Nanobody edits against a bacterial Rieske protein

An aspartate on a surface loop marks this site on a bacterial Rieske (2Fe-2S) protein, with an arginine close by and a stretch of strand alongside. The changes in binding described here, like the structures, were predicted by computation and never observed in an experiment.

Target sequence: MPEREKHWMRDFPAPSDEDSYVTRREFTKFLGLTSLAFFIGTLAAAGRKLWKSFAERQAPPLAVAAADELPVGGFKLFNYPAPDDHCILLRLDETKFVAFDQHCTHLACPVVFDAAKRQLACPCHKGFFDAEDGRVLAGPAKRPLTRLAVSIRDRRVWAELSAEERA

Starting nanobody: QVQLQESGGGLVQPGGSLRLSCAASGSSDDYNIMGWYRQTPGNQRELVATISDGGTTRYADSLKGRFTISRENAENTVYLQMNSLKPEDTAIYYCKYVILRETNLADEYWGQGTQVTVSS

Predicted starting complex, target first:
């Protein structure tokens, strides 16, 4: 019915510019509101990312175990700094504790401790890491396991992000 | 400085008993472990038993059931009760004291050793 509407407009001094003005005004309001919503959404997403990054850098040390809890050659799984960040604490000898991100640096398979060989083994692609420092011994991984800082305080073993990870 | 004084060694017949003691001069509020190691000529020192300041013990598998380690924290003294002694237990027994520092560093101290001889 669009042709009759044009013919009608020639015959009437109304529809006035008010109808066109209202339609343009409503369209301008729509563009403004959607642009503002997109801008606010972008700022909120950026703000959440910045806050998450800041909060992760500020993660407090975690008491993972009592110093007596692990036998020599023992290990304990824990989550740090977030619940889905899987980590492993090892007791390598009477005096030495080390902790790593449990995810293999190849494809994130969880590594398993072999106390007899003093190695961490990735079951997925036969990757092997040194249990003392996490360096790659064999397999497809290109970088060492991520190491956490470990300290002993109040007869507890504490883990925290290393200075490198906090930067 | 920590110094360790062992005592209680000597000569005993097979099947007999001895009680070793080791007193540490000085104390530490840090997590620490005391223990006993033994050495025969031509061999490395081997673990006998350890005990933490919290009372957690560890024994060499071959000695479990015959030897008992205990500790008096107030006097910083560790004891090794050795029962059912055999000639193969003949060795120099060394006390060890280990302090784990906050930074996962350990200070280790050794005694001068006490002779245990098991023979008929």
């Amino acid at each position: 019915m669009p042709e009759r509407e044009k013919h009608w407009m020639r015959d009437f001094p109304a529809p006035s510019d008010e109808d066109s003005y209202v339609t343009r005004r409503e369209f301008t309001k729509f563009l403004g509101l959607t642009s503002l919503a997109f801008f606010i959404g972008t700022l909120a997403a950026a703000g959440r990312k910045l806050w998450k990054s800041f909060a992760e850098r500020q993660a407090p040390p975690l008491a993972v175990a009592a110093a007596d809890e692990l036998p020599v050659g023992g290990f304990k799984l824990f989550n740090y700094p977030a619940p889905d960040d899987h980590c492993i604490l090892l007791r390598l000898d009477e005096t030495k504790f080390v902790a790593f991100d449990q995810h293999c640096t190849h494809l994130a398979c969880p590594v398993v401790f072999d106390a007899a060989k003093r190695q961490l083994a990735c079951p997925c692609h036969k990757g092997f890491f040194d249990a003392e420092d996490g360096r790659v011994l064999a397999g497809p991984a290109k970088r060492p396991l991520t190491r956490l800082a470990v300290s002993i305080r109040d007869r507890r073993v504490w883990a925290e992000l290393s200075a490198e990870e906090r930067a | 400085q920590v110094q360790l004084q062992e005592s209680g060694g000597g000569l005993v017949q097979p099947g007999g008993s001895l009680r070793l003691s080791c007193a540490a001069s000085g104390s530490s509020d840090d997590y620490n472990i005391m223990g006993w190691y033994r050495q025969t000529p031509g061999n490395q020192r081997e673990l006998v038993a350890t005990i933490s300041d919290g009372g957690t013990t560890r024994y060499a598998d071959s000695l479990k059931g015959r030897f008992t380690i205990s500790r008096e924290n107030a006097e910083n003294t560790v004891y090794l009760q050795m029962n059912s002694l055999k000639p193969e237990d003949t060795a120099i027994y060394y006390c060890k004291y280990v302090i784990l520092r906050e930074t996962n560093l350990a200070d280790e101290y050794w005694g001068q050793g006490t002779q245990v001889t098991v023979s008929s």

Residues are numbered sequentially along each chain, without an antibody numbering scheme. Every edit was made to the nanobody, and each variant was compared with the baseline, the best design up to that point.

The first variant combined Tyr31 to Phe in CDR1 with Asn104 to Ala in CDR3. Tyr31 had rested against the target's Ala67, Asp68 and Arg155 and hydrogen-bonded to Asp68, while Asn104 had bonded to the backbone of target Phe97. The predicted effect was negative. Phe31 kept the packing, but both hydrogen bonds disappeared, and either loss could have mattered.

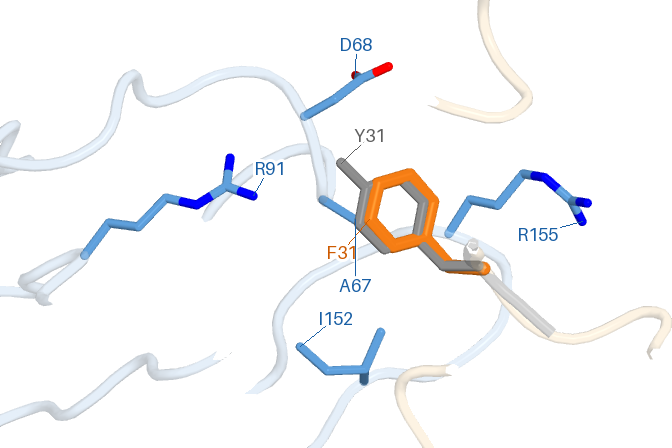
Tyr31 to Phe near target Ala67, Asp68 and Arg155, with the old side chain gray, the new one orange and the target's residues blue. These views use one predicted model apiece and draw its polar contacts as dashes; only those that persist from model to model count as bonds in the text.

Tyr31 to Phe was next paired with Gly54 to Met, at a CDR2 position that had only grazed target Asp68. This variant was predicted to bind better and became the baseline. Met54 lay against the target's Asp68 and Arg155, and the binder's Thr56 and Arg58 gained hydrogen bonds to Asp68. The long, flexible methionine probably covered surface that glycine had left open.

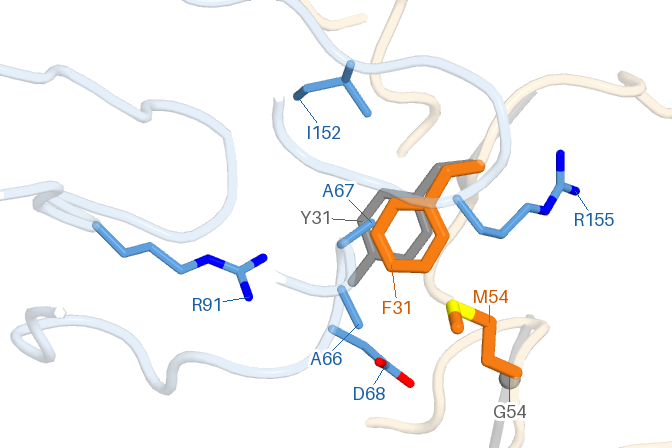
Tyr31 to Phe and Gly54 to Met beside target Ala67, Asp68 and Arg155.

Asp30 to Glu in CDR1 came with Ala106 to Met in CDR3. Asp30 had made a backbone hydrogen bond to target Arg155, and Ala106 had touched target Thr95. The modelled interaction got much weaker. Met106 still met Thr95, but Glu30 lost its bond, as did the binder's Glu102 with the backbone of target Ile152. The longer side chains may have displaced the loops.

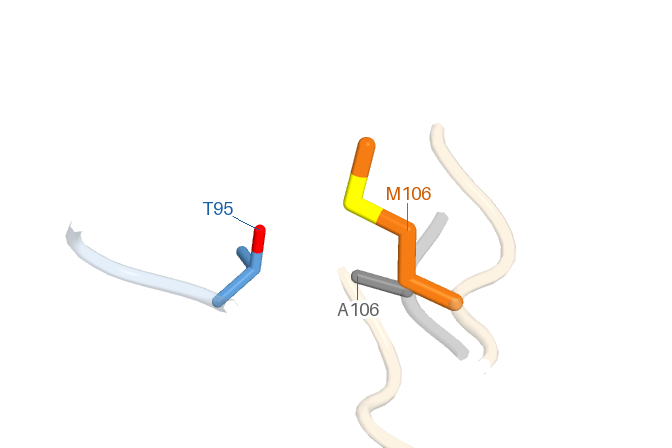
Ala106 to Met next to target Thr95.

In CDR2, Thr56 to Asn was tried with Arg58 to Tyr. Thr56 had bonded to target Asp68, and Arg58 had bonded to the backbone of the target's Asp68 and Glu69 while leaning on Pro71. The variant ranked lower. Asn56 bonded to the Asp68 backbone, but Tyr58 found no lasting partner, which suggested that arginine's reach and multiple donors suited this loop.

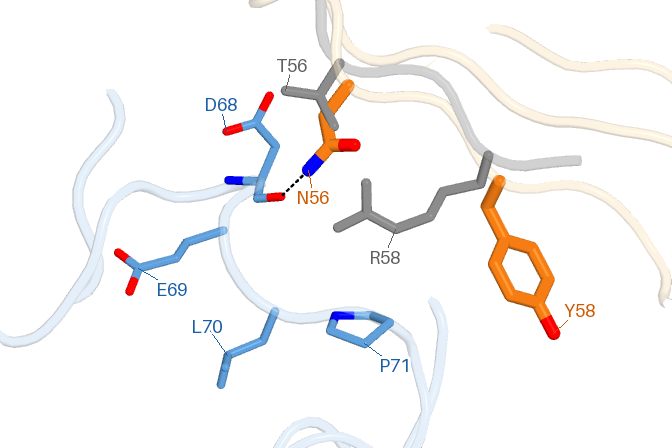
Thr56 to Asn and Arg58 to Tyr along target Asp68, Glu69 and Pro71.

Leu100 to Phe and Thr103 to Asp both fell in CDR3. Leu100 had packed against the target's Thr95 and Ile152, whereas Thr103 had no consistent contact. The pair was predicted to be beneficial and was carried forward. Phe100 kept the same partners and Asp103 only brushed the target, while binder Glu102 lost contacts. The larger ring may have filled the space better, though the contacts did not clearly explain the gain.

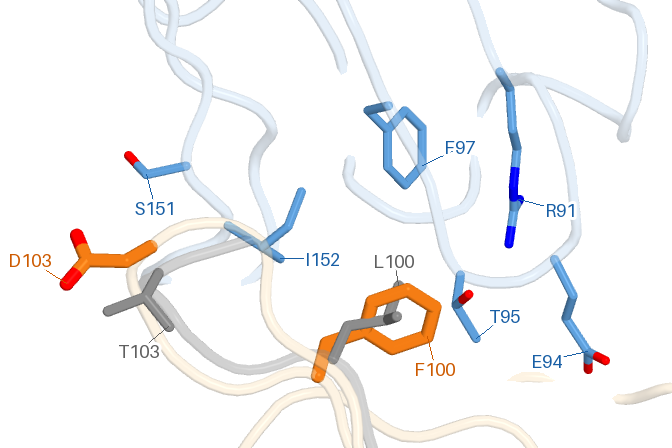
Leu100 to Phe and Thr103 to Asp near target Thr95, Ser151 and Ile152.

Phe31 to Val was combined with Glu102 to Trp in CDR3. Phe31 had sat among the target's Ala67, Asp68, Ile152 and Arg155, and Glu102 had been just within reach of Ile152. The predicted effect was strongly negative. No reliable binding arrangement emerged, so the shortened side chain at 31 and the added bulk at 102 both remained possible causes.

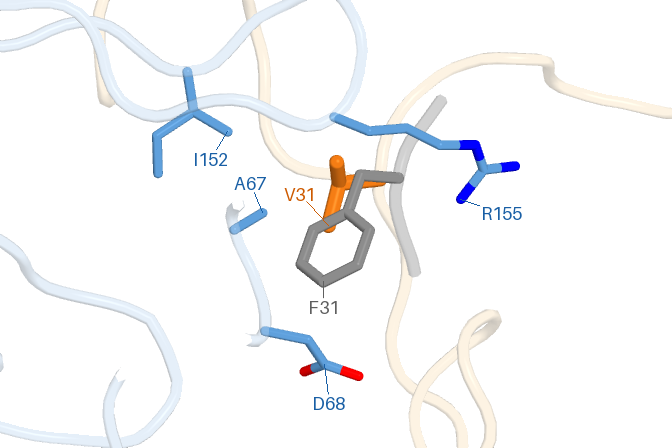
Phe31 to Val with target Ala67, Asp68, Ile152 and Arg155.

Phe31 to Leu replaced the same ring, this time alongside Arg101 to Tyr at a CDR3 position that had skimmed target Ile152. This variant was predicted to bind far worse. Tyr101 stayed marginal, and Leu31 held the target's Ala67 and Arg155 but lost Asp68 and Ile152. Leucine seemed too small to span the patch.

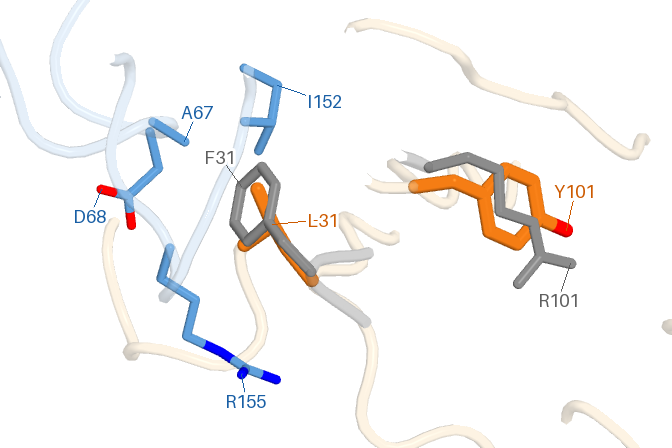
Phe31 to Leu facing target Ala67, Asp68, Ile152 and Arg155.

Asp53 to Gly and Thr56 to Gln altered CDR2, where Asp53 had formed a salt bridge with target Arg155 and Thr56 had bonded to target Asp68. The variant ranked far lower, and its position on the target was uncertain. Removing the charge partner of Arg155 was a plausible cause, as was replacing a short hydrogen-bonding side chain with a long one.

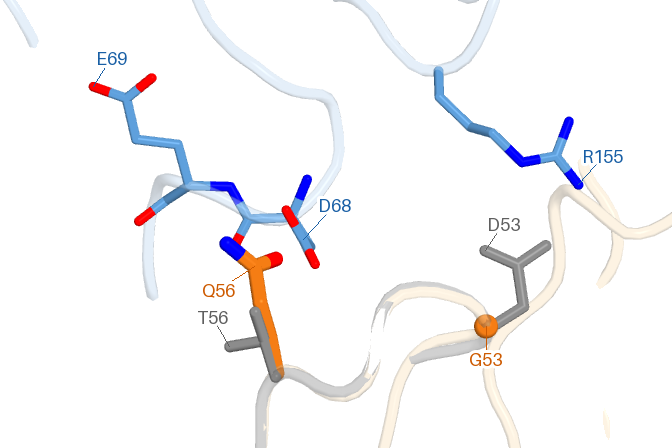
Asp53 to Gly and Thr56 to Gln, laid onto the baseline's pose near target Asp68, Glu69 and Arg155.

Phe31 to Trp enlarged the ring lying on the target's Ala67, Asp68, Ile152 and Arg155. It came with Asn104 to Asp, whose original side chain had bonded to the target's Phe97 backbone and touched Val150. Together they were predicted to be strongly deleterious. Trp31 additionally reached Phe97, but Asp104 came away from the target and binder Arg58 lost its backbone bonds. Aspartate lacks asparagine's amide donor, and the bigger ring may also have shifted CDR2.

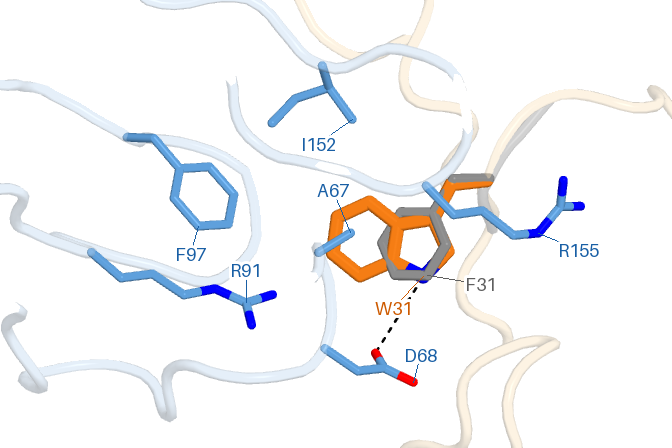
Phe31 to Trp among target Ala67, Asp68, Phe97, Ile152 and Arg155.

Arg58 to Ser was paired with Phe100 to Leu. Arg58 had held the backbone of the target's Asp68 and Glu69, and Phe100 had covered target Thr95 and Ile152. The modelled interaction got weaker. Leu100 retained both partners, but Ser58, presumably too short, made no stable contact.

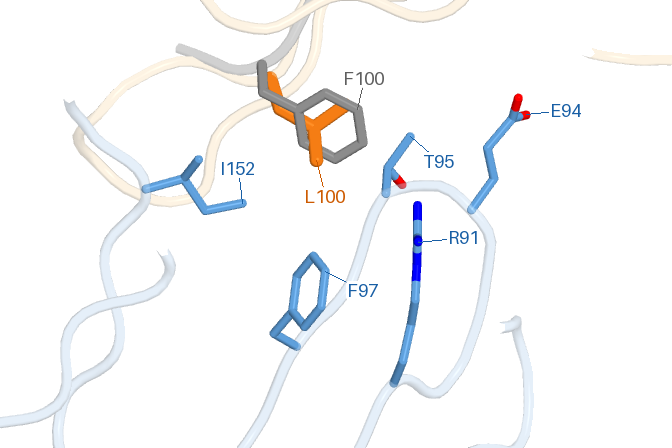
Phe100 to Leu near target Thr95 and Ile152.

Met54 to Thr accompanied Asn104 to Ile. Met54 had lain across the target's Asp68 and Arg155, and Asn104 had engaged target Phe97 and Val150. The predicted effect was strongly negative. Thr54 gained a hydrogen bond to Asp68 and still touched Arg155, but Ile104 did not settle on the target. Like alanine and aspartate, it probably could not replace the asparagine's bond.

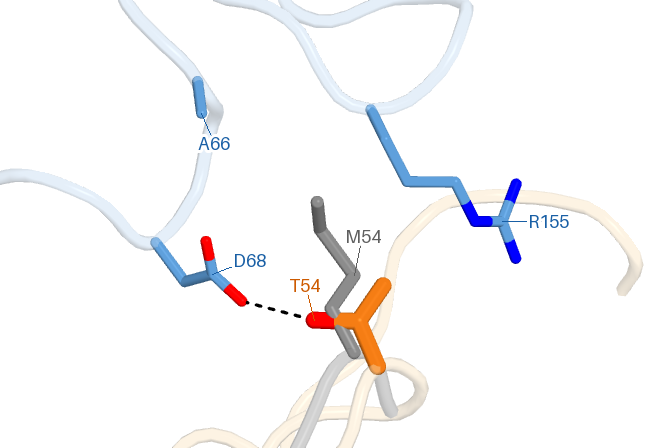
Met54 to Thr beside target Asp68 and Arg155.

Phe31 to Tyr and Met54 to Gly restored two starting residues where both side chains had packed on the target's Asp68 and Arg155. The variant ranked lower. Tyr31 regained its bond to Asp68, while Gly54 scarcely reached that residue. Packing there appeared to be worth more than the hydroxyl's bond, in agreement with the second variant.

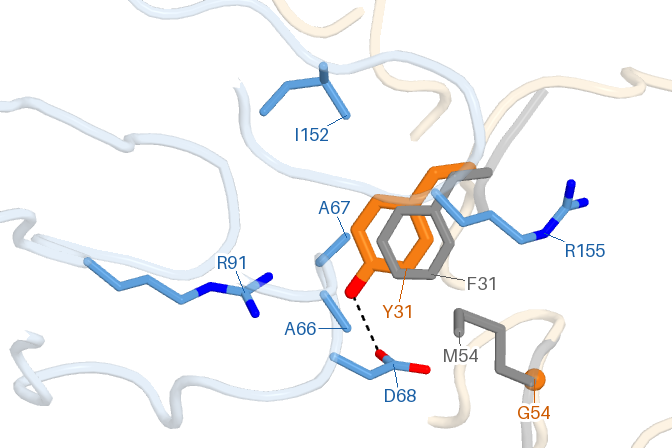
Phe31 to Tyr and Met54 to Gly around target Ala67, Asp68 and Arg155.

Asp30 to Leu was combined with Val98 to Ile in CDR3. Asp30 had bonded through its backbone to target Arg155, and Val98 had lightly touched the target's Glu94 and Thr95. The modelled interaction got stronger, making this the new baseline. Leu30 kept the bond, which needs no acidic side chain, and Ile98 packed on Glu94 and Thr95, its extra carbon likely closing a gap. Binder Glu102 also recovered its backbone bond with target Ile152.

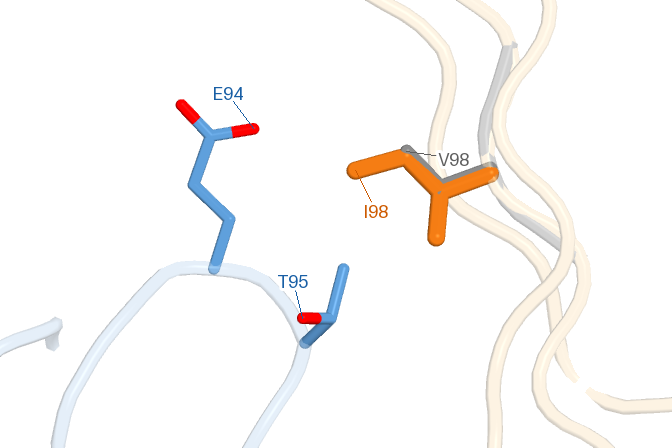
Val98 to Ile next to target Glu94 and Thr95.

Leu30 to Trp came with Ser52 to Gln in CDR2. Leu30 had kept the backbone bond to target Arg155, and Ser52 had bonded to target Asp68. The variant was predicted to bind much worse. Both bonds vanished, along with those from binder Arg58 to the target backbone, although Gln52 reached target Arg91. The added bulk may have pushed the loops out of position.

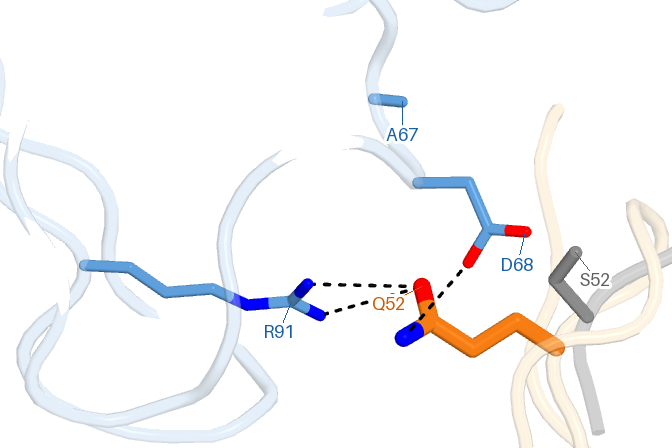
Ser52 to Gln near target Ala67, Asp68 and Arg91.

Leu30 to Phe and Phe31 to Asp changed neighbours in CDR1, the first bonded to target Arg155 and the second packed on the target's Ala67, Asp68 and Ile152. The pair was predicted to be strongly deleterious, and no dependable pose was found. Asp31 would have removed the ring and put a negative charge near Asp68, though Phe30 may have contributed.

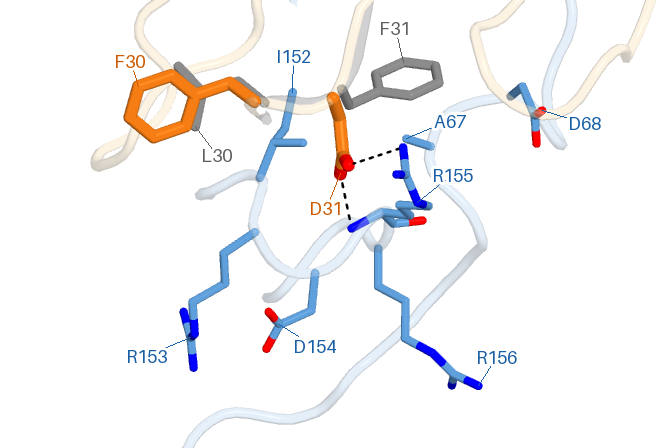
Leu30 to Phe and Phe31 to Asp near target Ala67, Asp68, Ile152 and Arg155.

The best design overall carried Asp30 to Leu, Tyr31 to Phe, Gly54 to Met, Val98 to Ile, Leu100 to Phe and Thr103 to Asp. It was predicted to bind far better than the starting nanobody, with a confidently modelled interface.

Final nanobody: QVQLQESGGGLVQPGGSLRLSCAASGSSDLFNIMGWYRQTPGNQRELVATISDMGTTRYADSLKGRFTISRENAENTVYLQMNSLKPEDTAIYYCKYIIFREDNLADEYWGQGTQVTVSS

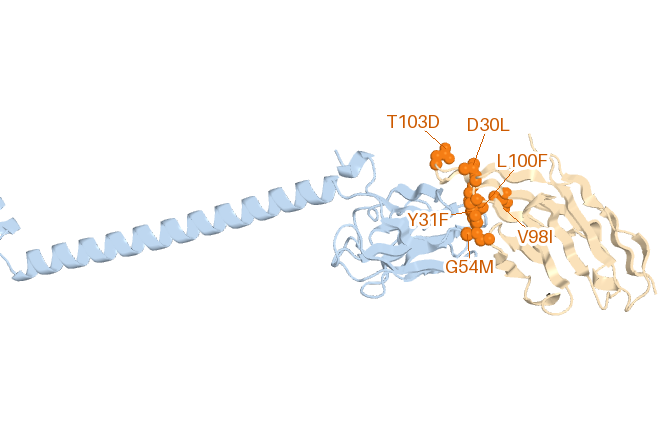
The final complex, with the target pale blue, the binder pale orange and the side chains that differ from the start as orange spheres.

Because edits came in pairs, the preferences at single positions remain inferences. Around the target's Asp68 and Arg155, the predictions favored packing from binder Phe31 and Met54, short hydrogen-bonding side chains at 52 and 56, Asp53 for the salt bridge, and Arg58 to reach the loop backbone. Along the target's Glu94, Thr95, Phe97 and Ile152, they favored hydrophobic cover from binder Ile98 and Phe100, with Asn104 bonding to the backbone. They argued against shrinking or charging position 31, placing large rings at 30, lengthening 52, 56 or 106, and giving up Arg58 or Asn104.